# Binding along the edge of a sheet in a DUF3718 protein

How does a small protein grip the edge of a β-sheet? An exposed strand offers backbone hydrogen bonds, but these are much the same in any sheet, and water competes for them. Recognition also needs side chains that suit the surrounding patchwork of charged, polar and greasy groups.

Our target is a DUF3718 domain-containing protein from Comamonadaceae: MGKLSLLTIALLFAGAAQAGTYSIKQESDCPLVSAGELQSAIARVGKANGLDLPNDMALRAELRCTSEGKGTRARFVYTFRAAIEKQLADGEMQRWATVAQLTGYGTTGSAKPLLRDVSFTVRDLIRQEP

Our starting minibinder has 92 residues: SRRLLSKKVIKLNFGDFTVYFTPKLYETEDGTLSVYDKQPNFEDLPYEENEKLNLKIRIAVVEFVLDHPDLSEETRKKIEEQKAEYEKELAQ

In silico complex, binder last:
């Protein structure tokens, strides 16, 4: 049994070998921050902090906002949950379970403070020492 | 950095085993609250049981946060809504 050709190995790895990357699962229900903005902020923080998850792990992010007050002075009460999930073996299906989470609760009037809190929350979750 | 406000060791019975976890409540640099919870690995559980366990843990963590005396009315209401959503999901 010799080694596979380099071309064959390269084709197999090129399709699946995104080593050093991780998947981001997100839910966002917040008018201050688009799904794209949330994804970008999380990806930036993960890269800056050396996040490297195995293929059976993922980073999940959930953001929900509720407006308080009226007009241009509206404040938003938000919940942001960042979690590391691990895929469970379950026969035919991919299953995910939380292995660590950090949930933040705050208020804000604008996107910038919110995205800063998101970034710190993800950073601290990655480091497992908030 | 974050400042630790409180922590609680929680024992949760689930089927044939016991789960221990220790949620920690922090205050962030901006003065907001956050709660950290690290859970043991449950690779041996079927998916539906793992989902139920995760929901029960989330509810217990939320209850721990709700016991904190210095929640604003707005934050308490939001956390209670989060708990109610988890309870509804668990009942399904």
């Amino acid at each position: 049994m010799g080694k596979l050709s380099l071309l064959t190995i390269a084709l197999l790895f090129a399709g699946a070998a995104q080593a050093g990357t991780y998947s981001i699962k997100q839910e966002s229900d917040c008018p201050l921050v688009s799904a794209g903005e949330l994804q970008s902020a999380i990806a930036r923080v993960g890269k800056a902090n050396g996040l490297d998850l195995p293929n059976d792990m993922a980073l999940r992010a959930e953001l929900r906002c509720t407006s308080e007050g009226k007009g241009t002075r509206a404040r938003f009460v938000y919940t942001f949950r960042a979690a590391i999930e691990k895929q469970l073996a379950d026969g035919e299906m991919q299953r995910w379970a939380t292995v660590a989470q950090l949930t933040g609760y705050g208020t804000t009037g604008s996107a910038k403070p919110l995205l800063r809190d998101v970034s710190f929350t993800v950073r601290d979750l990655i480091r497992q020492e908030p | 950095s974050r400042r630790l406000l409180s922590k609680k060791v929680i024992k949760l019975n689930f089927g044939d085993f016991t789960v221990y976890f220790t949620p920690k409540l922090y205050e962030t640099e901006d003065g907001t609250l956050s709660v950290y919870d690290k859970q043991p690995n449950f690779e041996d559980l079927p998916y539906e049981e793992n989902e139920k366990l995760n929901l029960k843990i989330r509810i217990a963590v939320v209850e721990f946060v709700l016991d904190h005396p210095d929640l604003s009315e707005e934050t308490r209401k939001k956390i209670e809504e989060q708990k109610a959503e988890y309870e509804k999901e668990l009942a399904q």

Every structure and outcome here is a computed prediction, untested by experiment.

The binder lays its fifth strand alongside target residues 99 to 105, while its helices and loops reach the surfaces nearby. Each mutant is compared with the parent, the best design up to that point.

## Glu74Phe

Q: Before we order Glu74Phe, is it predicted to hurt binding?

A: Yes, predicted binding suffers. Glu74, in the binder's second helix, only grazes the target's Val77, whereas the ring packs against Thr66, Ser67, Glu68 and Val77. But binder Asp37 and Gln39 lose their backbone hydrogen bonds to target Gln101 and Val99. The local gain seems to come at the expense of strand pairing.

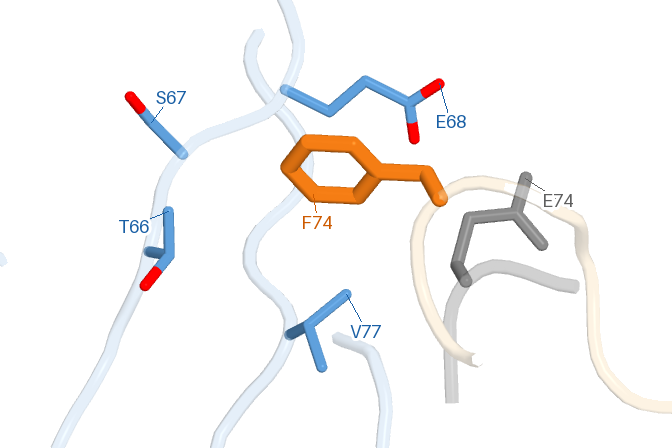
Glu74Phe beside Thr66, Ser67, Glu68 and Val77, with the old side chain gray, the new one orange and target residues blue. These views use one predicted model apiece and draw its polar contacts as dashes; the text goes by what most predictions agree on, which may be fewer bonds.

## Arg2Phe

Q: Does Arg2Phe impair binding in the model?

A: Yes, severely. From a binder loop, Arg2 forms a salt bridge with Asp124 on the target's helix and hydrogen-bonds to Thr121 and the backbone of Phe120. Phenylalanine keeps only the packing on the target's Pro130. A ring offers neither charge nor hydrogen-bond donors, which probably explains the loss.

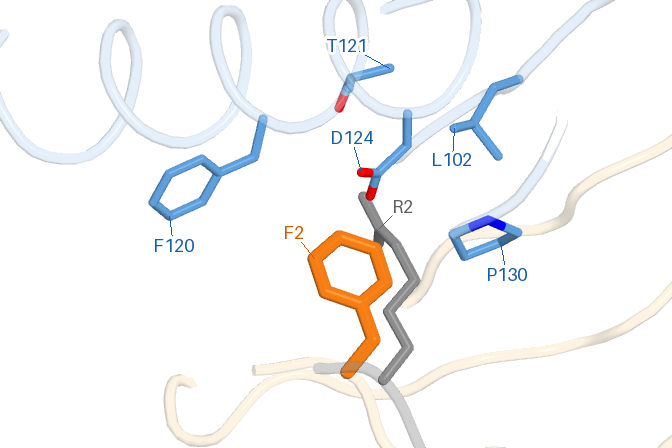
Arg2Phe with target Phe120, Thr121, Asp124 and Pro130.

## Asn54Glu

Q: Is Asn54Glu a predicted improvement or a regression?

A: A large improvement. Asn54, in the binder's first helix, merely brushes the target's Ala97 and Thr98. Glutamate, longer and a strong acceptor, hydrogen-bonds to Thr98, and its reach plausibly makes the difference. Binder Tyr36 also gains packing on target Ala100. This mutant becomes the parent.

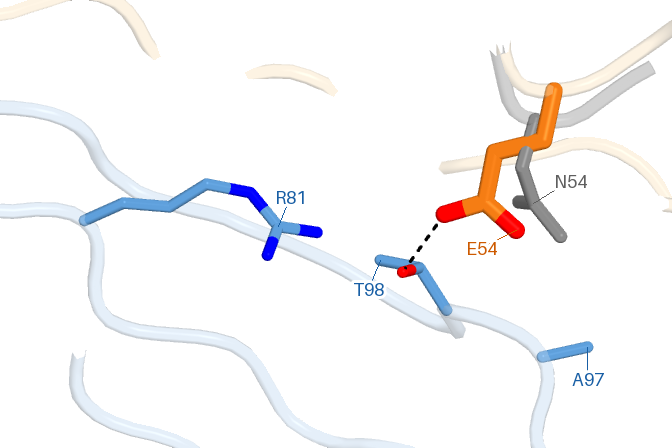
Asn54Glu with target Arg81, Ala97 and Thr98.

## Leu33Val

Q: Would ordering Leu33Val be expected to cost us binding?

A: Yes, a great deal. Leu33, in the binder's pairing strand, makes a backbone hydrogen bond with the target's Tyr105. With valine, the model cannot settle on a reliable complex. Valine has the same backbone groups and usually suits strands, so the contacts leave this unexplained.

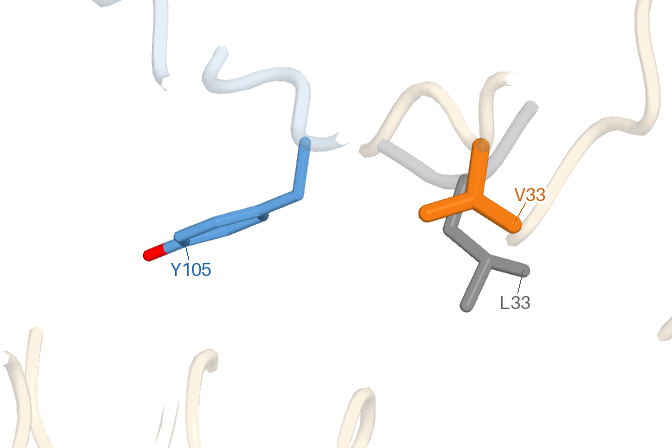
Leu33Val beside target Tyr105.

## Gln82Leu

Q: Does Gln82Leu impair predicted binding?

A: Yes, badly. Gln82, in the binder's second helix, hydrogen-bonds to the target's Tyr105. Leucine is similar in size but has no polar tip, and it hardly meets Tyr105 or the target's Arg64. The missing bond is the likely cause, though binder Tyr36 also lets go of target Ala100.

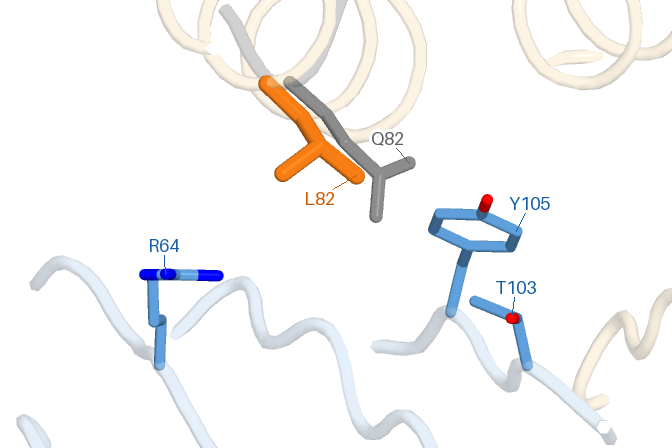
Gln82Leu with target Arg64, Thr103 and Tyr105.

## Phe42Tyr/Glu54Thr

Q: Is Phe42Tyr/Glu54Thr computed to be a step up or down from the parent?

A: Neither; it performs on par. In a binder loop, Phe42 packs on the target's Ala97, while tyrosine finds no lasting contact. Thr54 gives up the hydrogen bond to target Thr98, and binder Asp37 gains one to target Gln101. So the Thr98 bond is dispensable in this pairing, though we cannot separate the swaps. The parent stays.

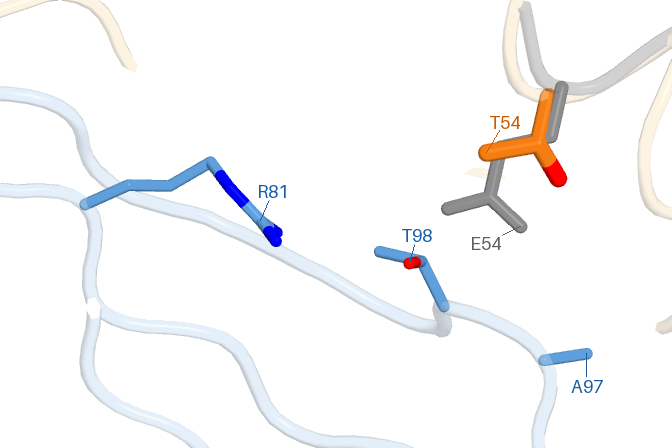
Glu54Thr with target Arg81, Ala97 and Thr98.

## Glu54Ser

Q: Before Glu54Ser goes on the order sheet, does the model say it hurts binding?

A: Yes, predicted binding falls sharply. Serine scarcely reaches the target's Thr98, so the hydrogen bond goes, as does binder Tyr36's packing on target Ala100. Yet the threonine mutant also lacks that bond and holds level. Its extra methyl or its companion swap may compensate; the contacts do not say which.

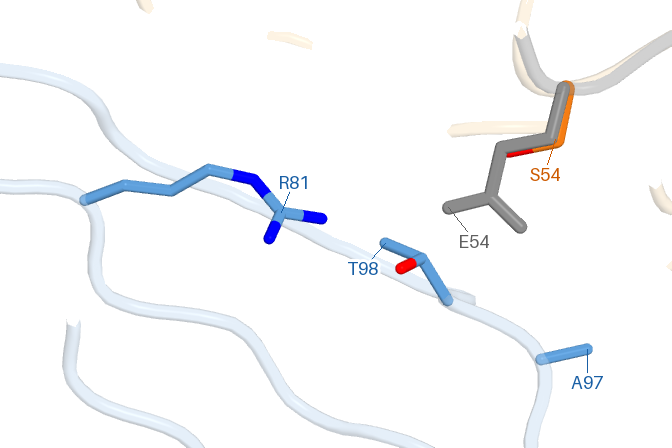
Glu54Ser with target Arg81, Ala97 and Thr98.

## Val35Asn

Q: Is Val35Asn expected to impair binding?

A: Yes, greatly. Val35, in the binder's pairing strand, makes a backbone hydrogen bond with the target's Thr103 and packs on Tyr105. With asparagine, no trustworthy docking emerges. Asparagine is polar and a poor strand former, so it may undermine both roles.

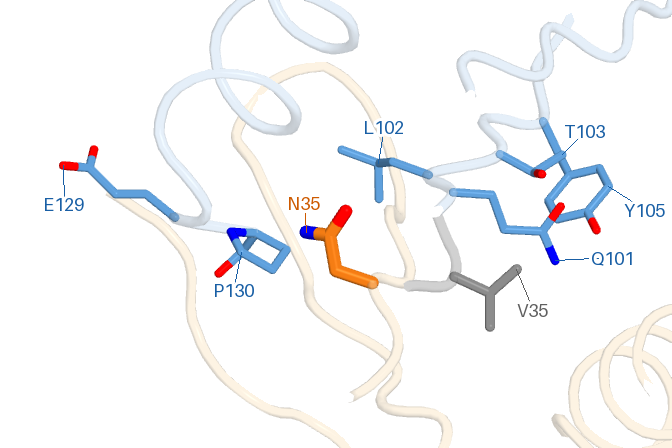
Val35Asn, laid onto the parent's pose, with target Gln101, Leu102, Thr103 and Tyr105.

## Glu43Trp/Tyr47Arg

Q: Does the model rate Glu43Trp/Tyr47Arg an improvement or a regression?

A: Neither; it is about level. In a binder loop, Trp43 trades a salt bridge with the target's Lys86 for packing on Lys86 and Leu88. In the first helix, Tyr47 packs on target Asp90 and Arg95, while arginine lies against Met93 and Arg95. This patch may accept various long side chains, or the effects may cancel. Neither swap is kept.

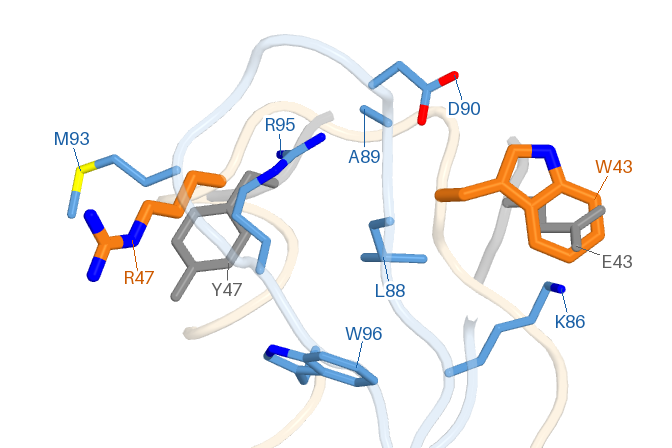
Glu43Trp/Tyr47Arg with target Lys86, Leu88, Asp90, Met93 and Arg95.

## Leu33Val/Glu43Arg

Q: If we order Leu33Val/Glu43Arg, should we expect weaker binding?

A: Yes, the prediction is much weaker. This time Val33 keeps the backbone bond to the target's Tyr105 and packs on it, while binder Val35 loses its own packing there. Arg43 forfeits the salt bridge to target Lys86 and just skims Leu88. Either swap could contribute, but valine at 33 also does badly alone.

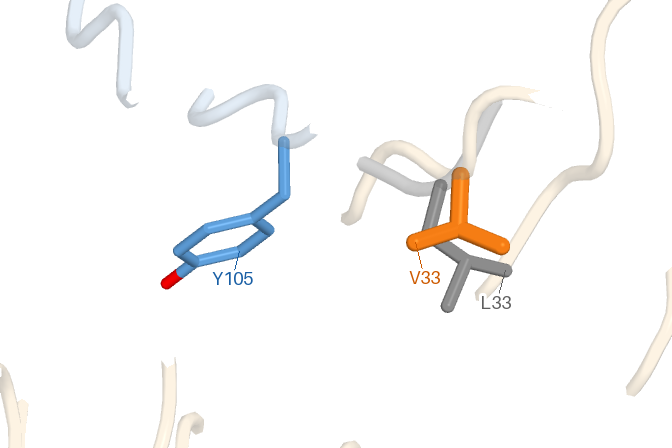
Leu33Val, from the double mutant, beside target Tyr105.

## Arg58Pro

Q: Does Arg58Pro impair modelled binding?

A: Yes, heavily. Arg58, in the binder's first helix, sits near the target's like-charged Arg81. Proline removes that charge but only brushes target Thr103, and the binder shifts, losing the salt bridge from its Asp30 to target Arg116. Proline lacks the backbone NH a helix needs, so distortion probably outweighs any electrostatic relief.

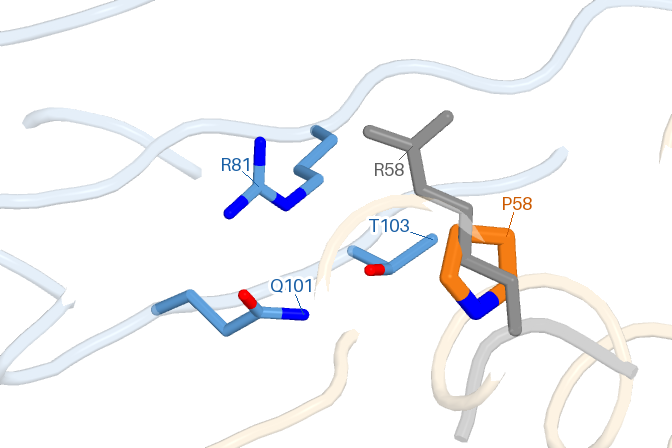
Arg58Pro, with the parent laid onto the new pose, near target Arg81, Gln101 and Thr103.

## Tyr36Leu/Gln39Val

Q: For predicted binding, is Tyr36Leu/Gln39Val a gain or a regression?

A: A large regression. Both swaps lie in the binder's pairing strand. Tyr36 spans the target's Ala100, Leu102 and Pro130, but leucine reaches only Leu102. Val39 preserves glutamine's packing on target Thr98 and Val99 and its backbone bond to Val99. Suspicion falls on the lost ring, although no mutant isolates it.

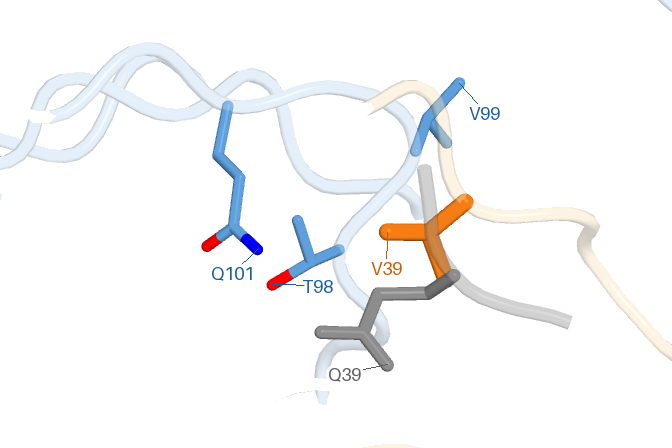
Gln39Val with target Thr98, Val99 and Gln101.

## Lys38Leu/Glu85Arg

Q: Before we order Lys38Leu/Glu85Arg, is it predicted to hurt binding?

A: No, it is predicted to help. In the binder's pairing strand, Lys38 has only glancing contact with the target's Val99 and Ala100, whereas leucine packs on Ala100, a natural nonpolar partner, as binder Tyr36 leaves it. In the second helix, Arg85 replaces a salt bridge to target Arg64 with packing against it, despite their like charges. Arginines can stack, but we cannot credit either swap alone. Both enter the new parent.

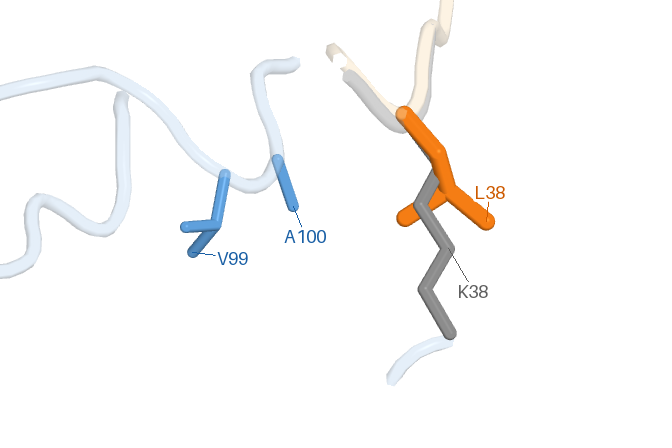
Lys38Leu with target Val99 and Ala100.

## Asp37Phe

Q: Does Asp37Phe impair binding in the calculation?

A: Yes, predicted binding is impaired. At this binder strand position, both residues pack on the target's Gln101 and bond to its backbone. The losses lie elsewhere: binder Val35 drops a hydrogen bond to Gln101, and binder Tyr47 leaves target Asp90. Perhaps the bulky ring unsettles the surrounding fit.

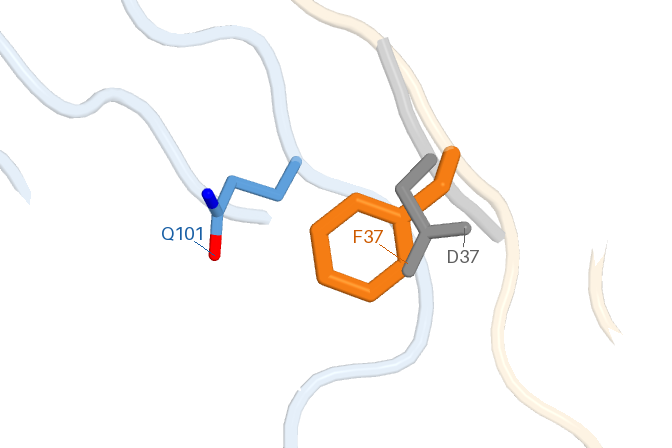
Asp37Phe beside target Gln101.

## Val62Asp

Q: Is Val62Asp a modelled improvement or a regression?

A: A steep regression. Val62, in the binder's first helix, has no consistent target contact, and aspartate only grazes the target's Tyr105. Some packing appears elsewhere, but binder Val35 and Tyr47 lose hydrogen bonds to target Gln101 and Asp90. Valine may support the binder's own core, where a charge would be costly.

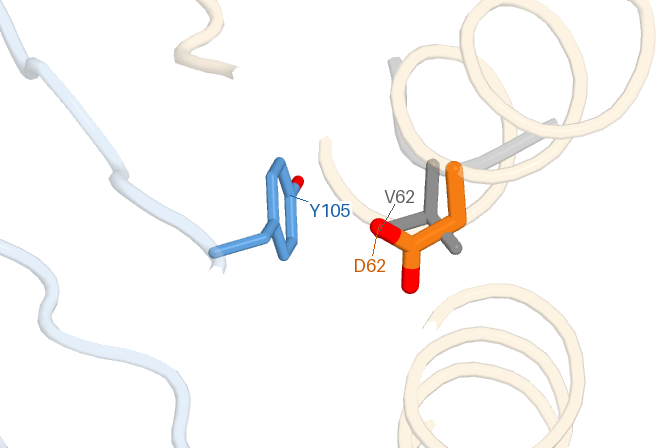
Val62Asp near target Tyr105.

## Glu51Arg/Glu74Gln

Q: Would putting Glu51Arg/Glu74Gln on the order sheet be expected to cost us binding?

A: No, it is predicted to be essentially neutral. In the binder's first helix, Glu51 packs on the target's Arg95, while arginine, perhaps repelled, makes no stable contact. Gln74 packs on target Val77 just as glutamate does. Binder Tyr47 loses target Asp90 and Met93, and binder Asn50 gains target Leu88, suggesting some freedom to rearrange here. The parent stays.

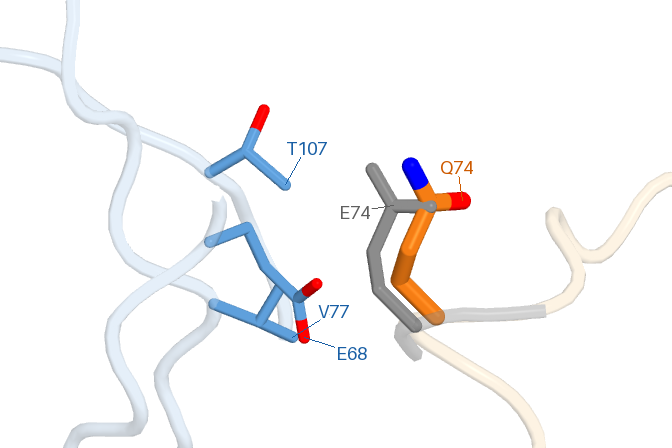
Glu74Gln with target Glu68, Val77 and Thr107.

## Glu54Arg/Arg58Trp

Q: Does Glu54Arg/Arg58Trp impair predicted binding?

A: Yes, markedly. Binder Glu54 hydrogen-bonds to both the side chain and backbone of the target's Thr98; arginine gives this up and brings positive charge near target Arg81. Trp58 removes the old like-charge pairing and packs on target Arg81 and Gln101. The repulsion may simply have moved, though tryptophan's bulk could also be responsible.

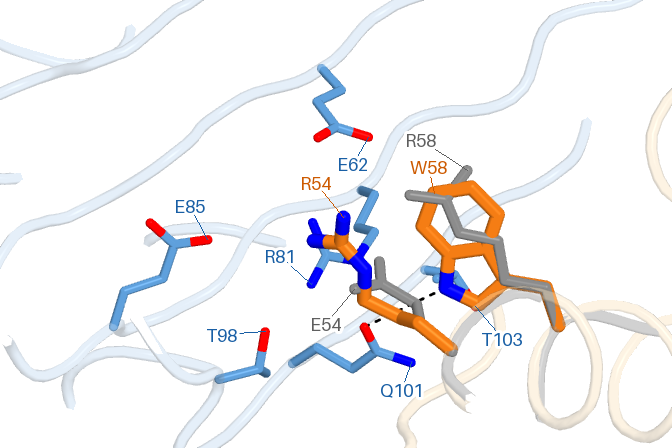
Glu54Arg/Arg58Trp, with the parent laid onto the new pose, near target Arg81, Thr98, Gln101 and Thr103.

## What this target wants

The best design carries Lys38Leu/Asn54Glu/Glu85Arg and is predicted to bind far better than the start, with a confidently modelled interface.

Its sequence is: SRRLLSKKVIKLNFGDFTVYFTPKLYETEDGTLSVYDLQPNFEDLPYEENEKLELKIRIAVVEFVLDHPDLSEETRKKIEEQKARYEKELAQ

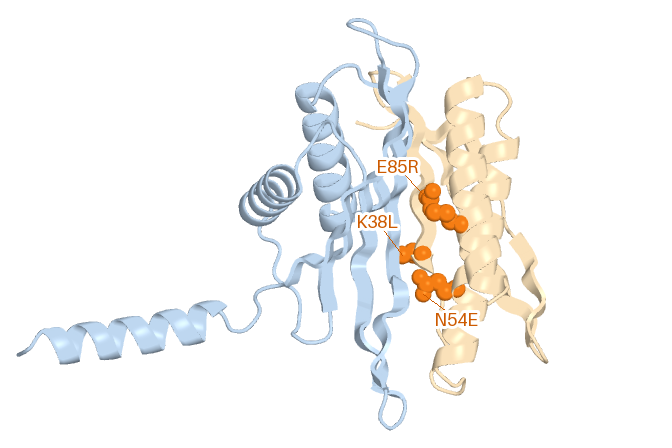
The final complex, with the target pale blue, the binder pale orange and the side chains that differ from the start as orange spheres.

The predictions favor an intact pairing strand, with binder residues 33, 35, 37 and 39 bonded to the backbone of target Tyr105, Thr103, Gln101 and Val99. Along it, they prefer leucine to valine at 33, valine to asparagine at 35, aspartate to phenylalanine at 37, and probably an aromatic ring at 36.

Around that strand, they favor polar side chains with enough reach: binder Arg2 to target Asp124, binder Gln82 to target Tyr105, and binder Glu54 to target Thr98, the clearest single gain. Binder Leu38 and Arg85 are favored as a pair. Binder positions 42, 43, 47 and 51 appear more forgiving, though only in the combinations that hold level.

The predictions argue against nonpolar replacements at binder positions 2 and 82, serine or possibly arginine at 54, proline at 58 and a negative charge at 62. They also disfavor a bulky ring at 74, where added packing comes with weaker pairing along the sheet edge.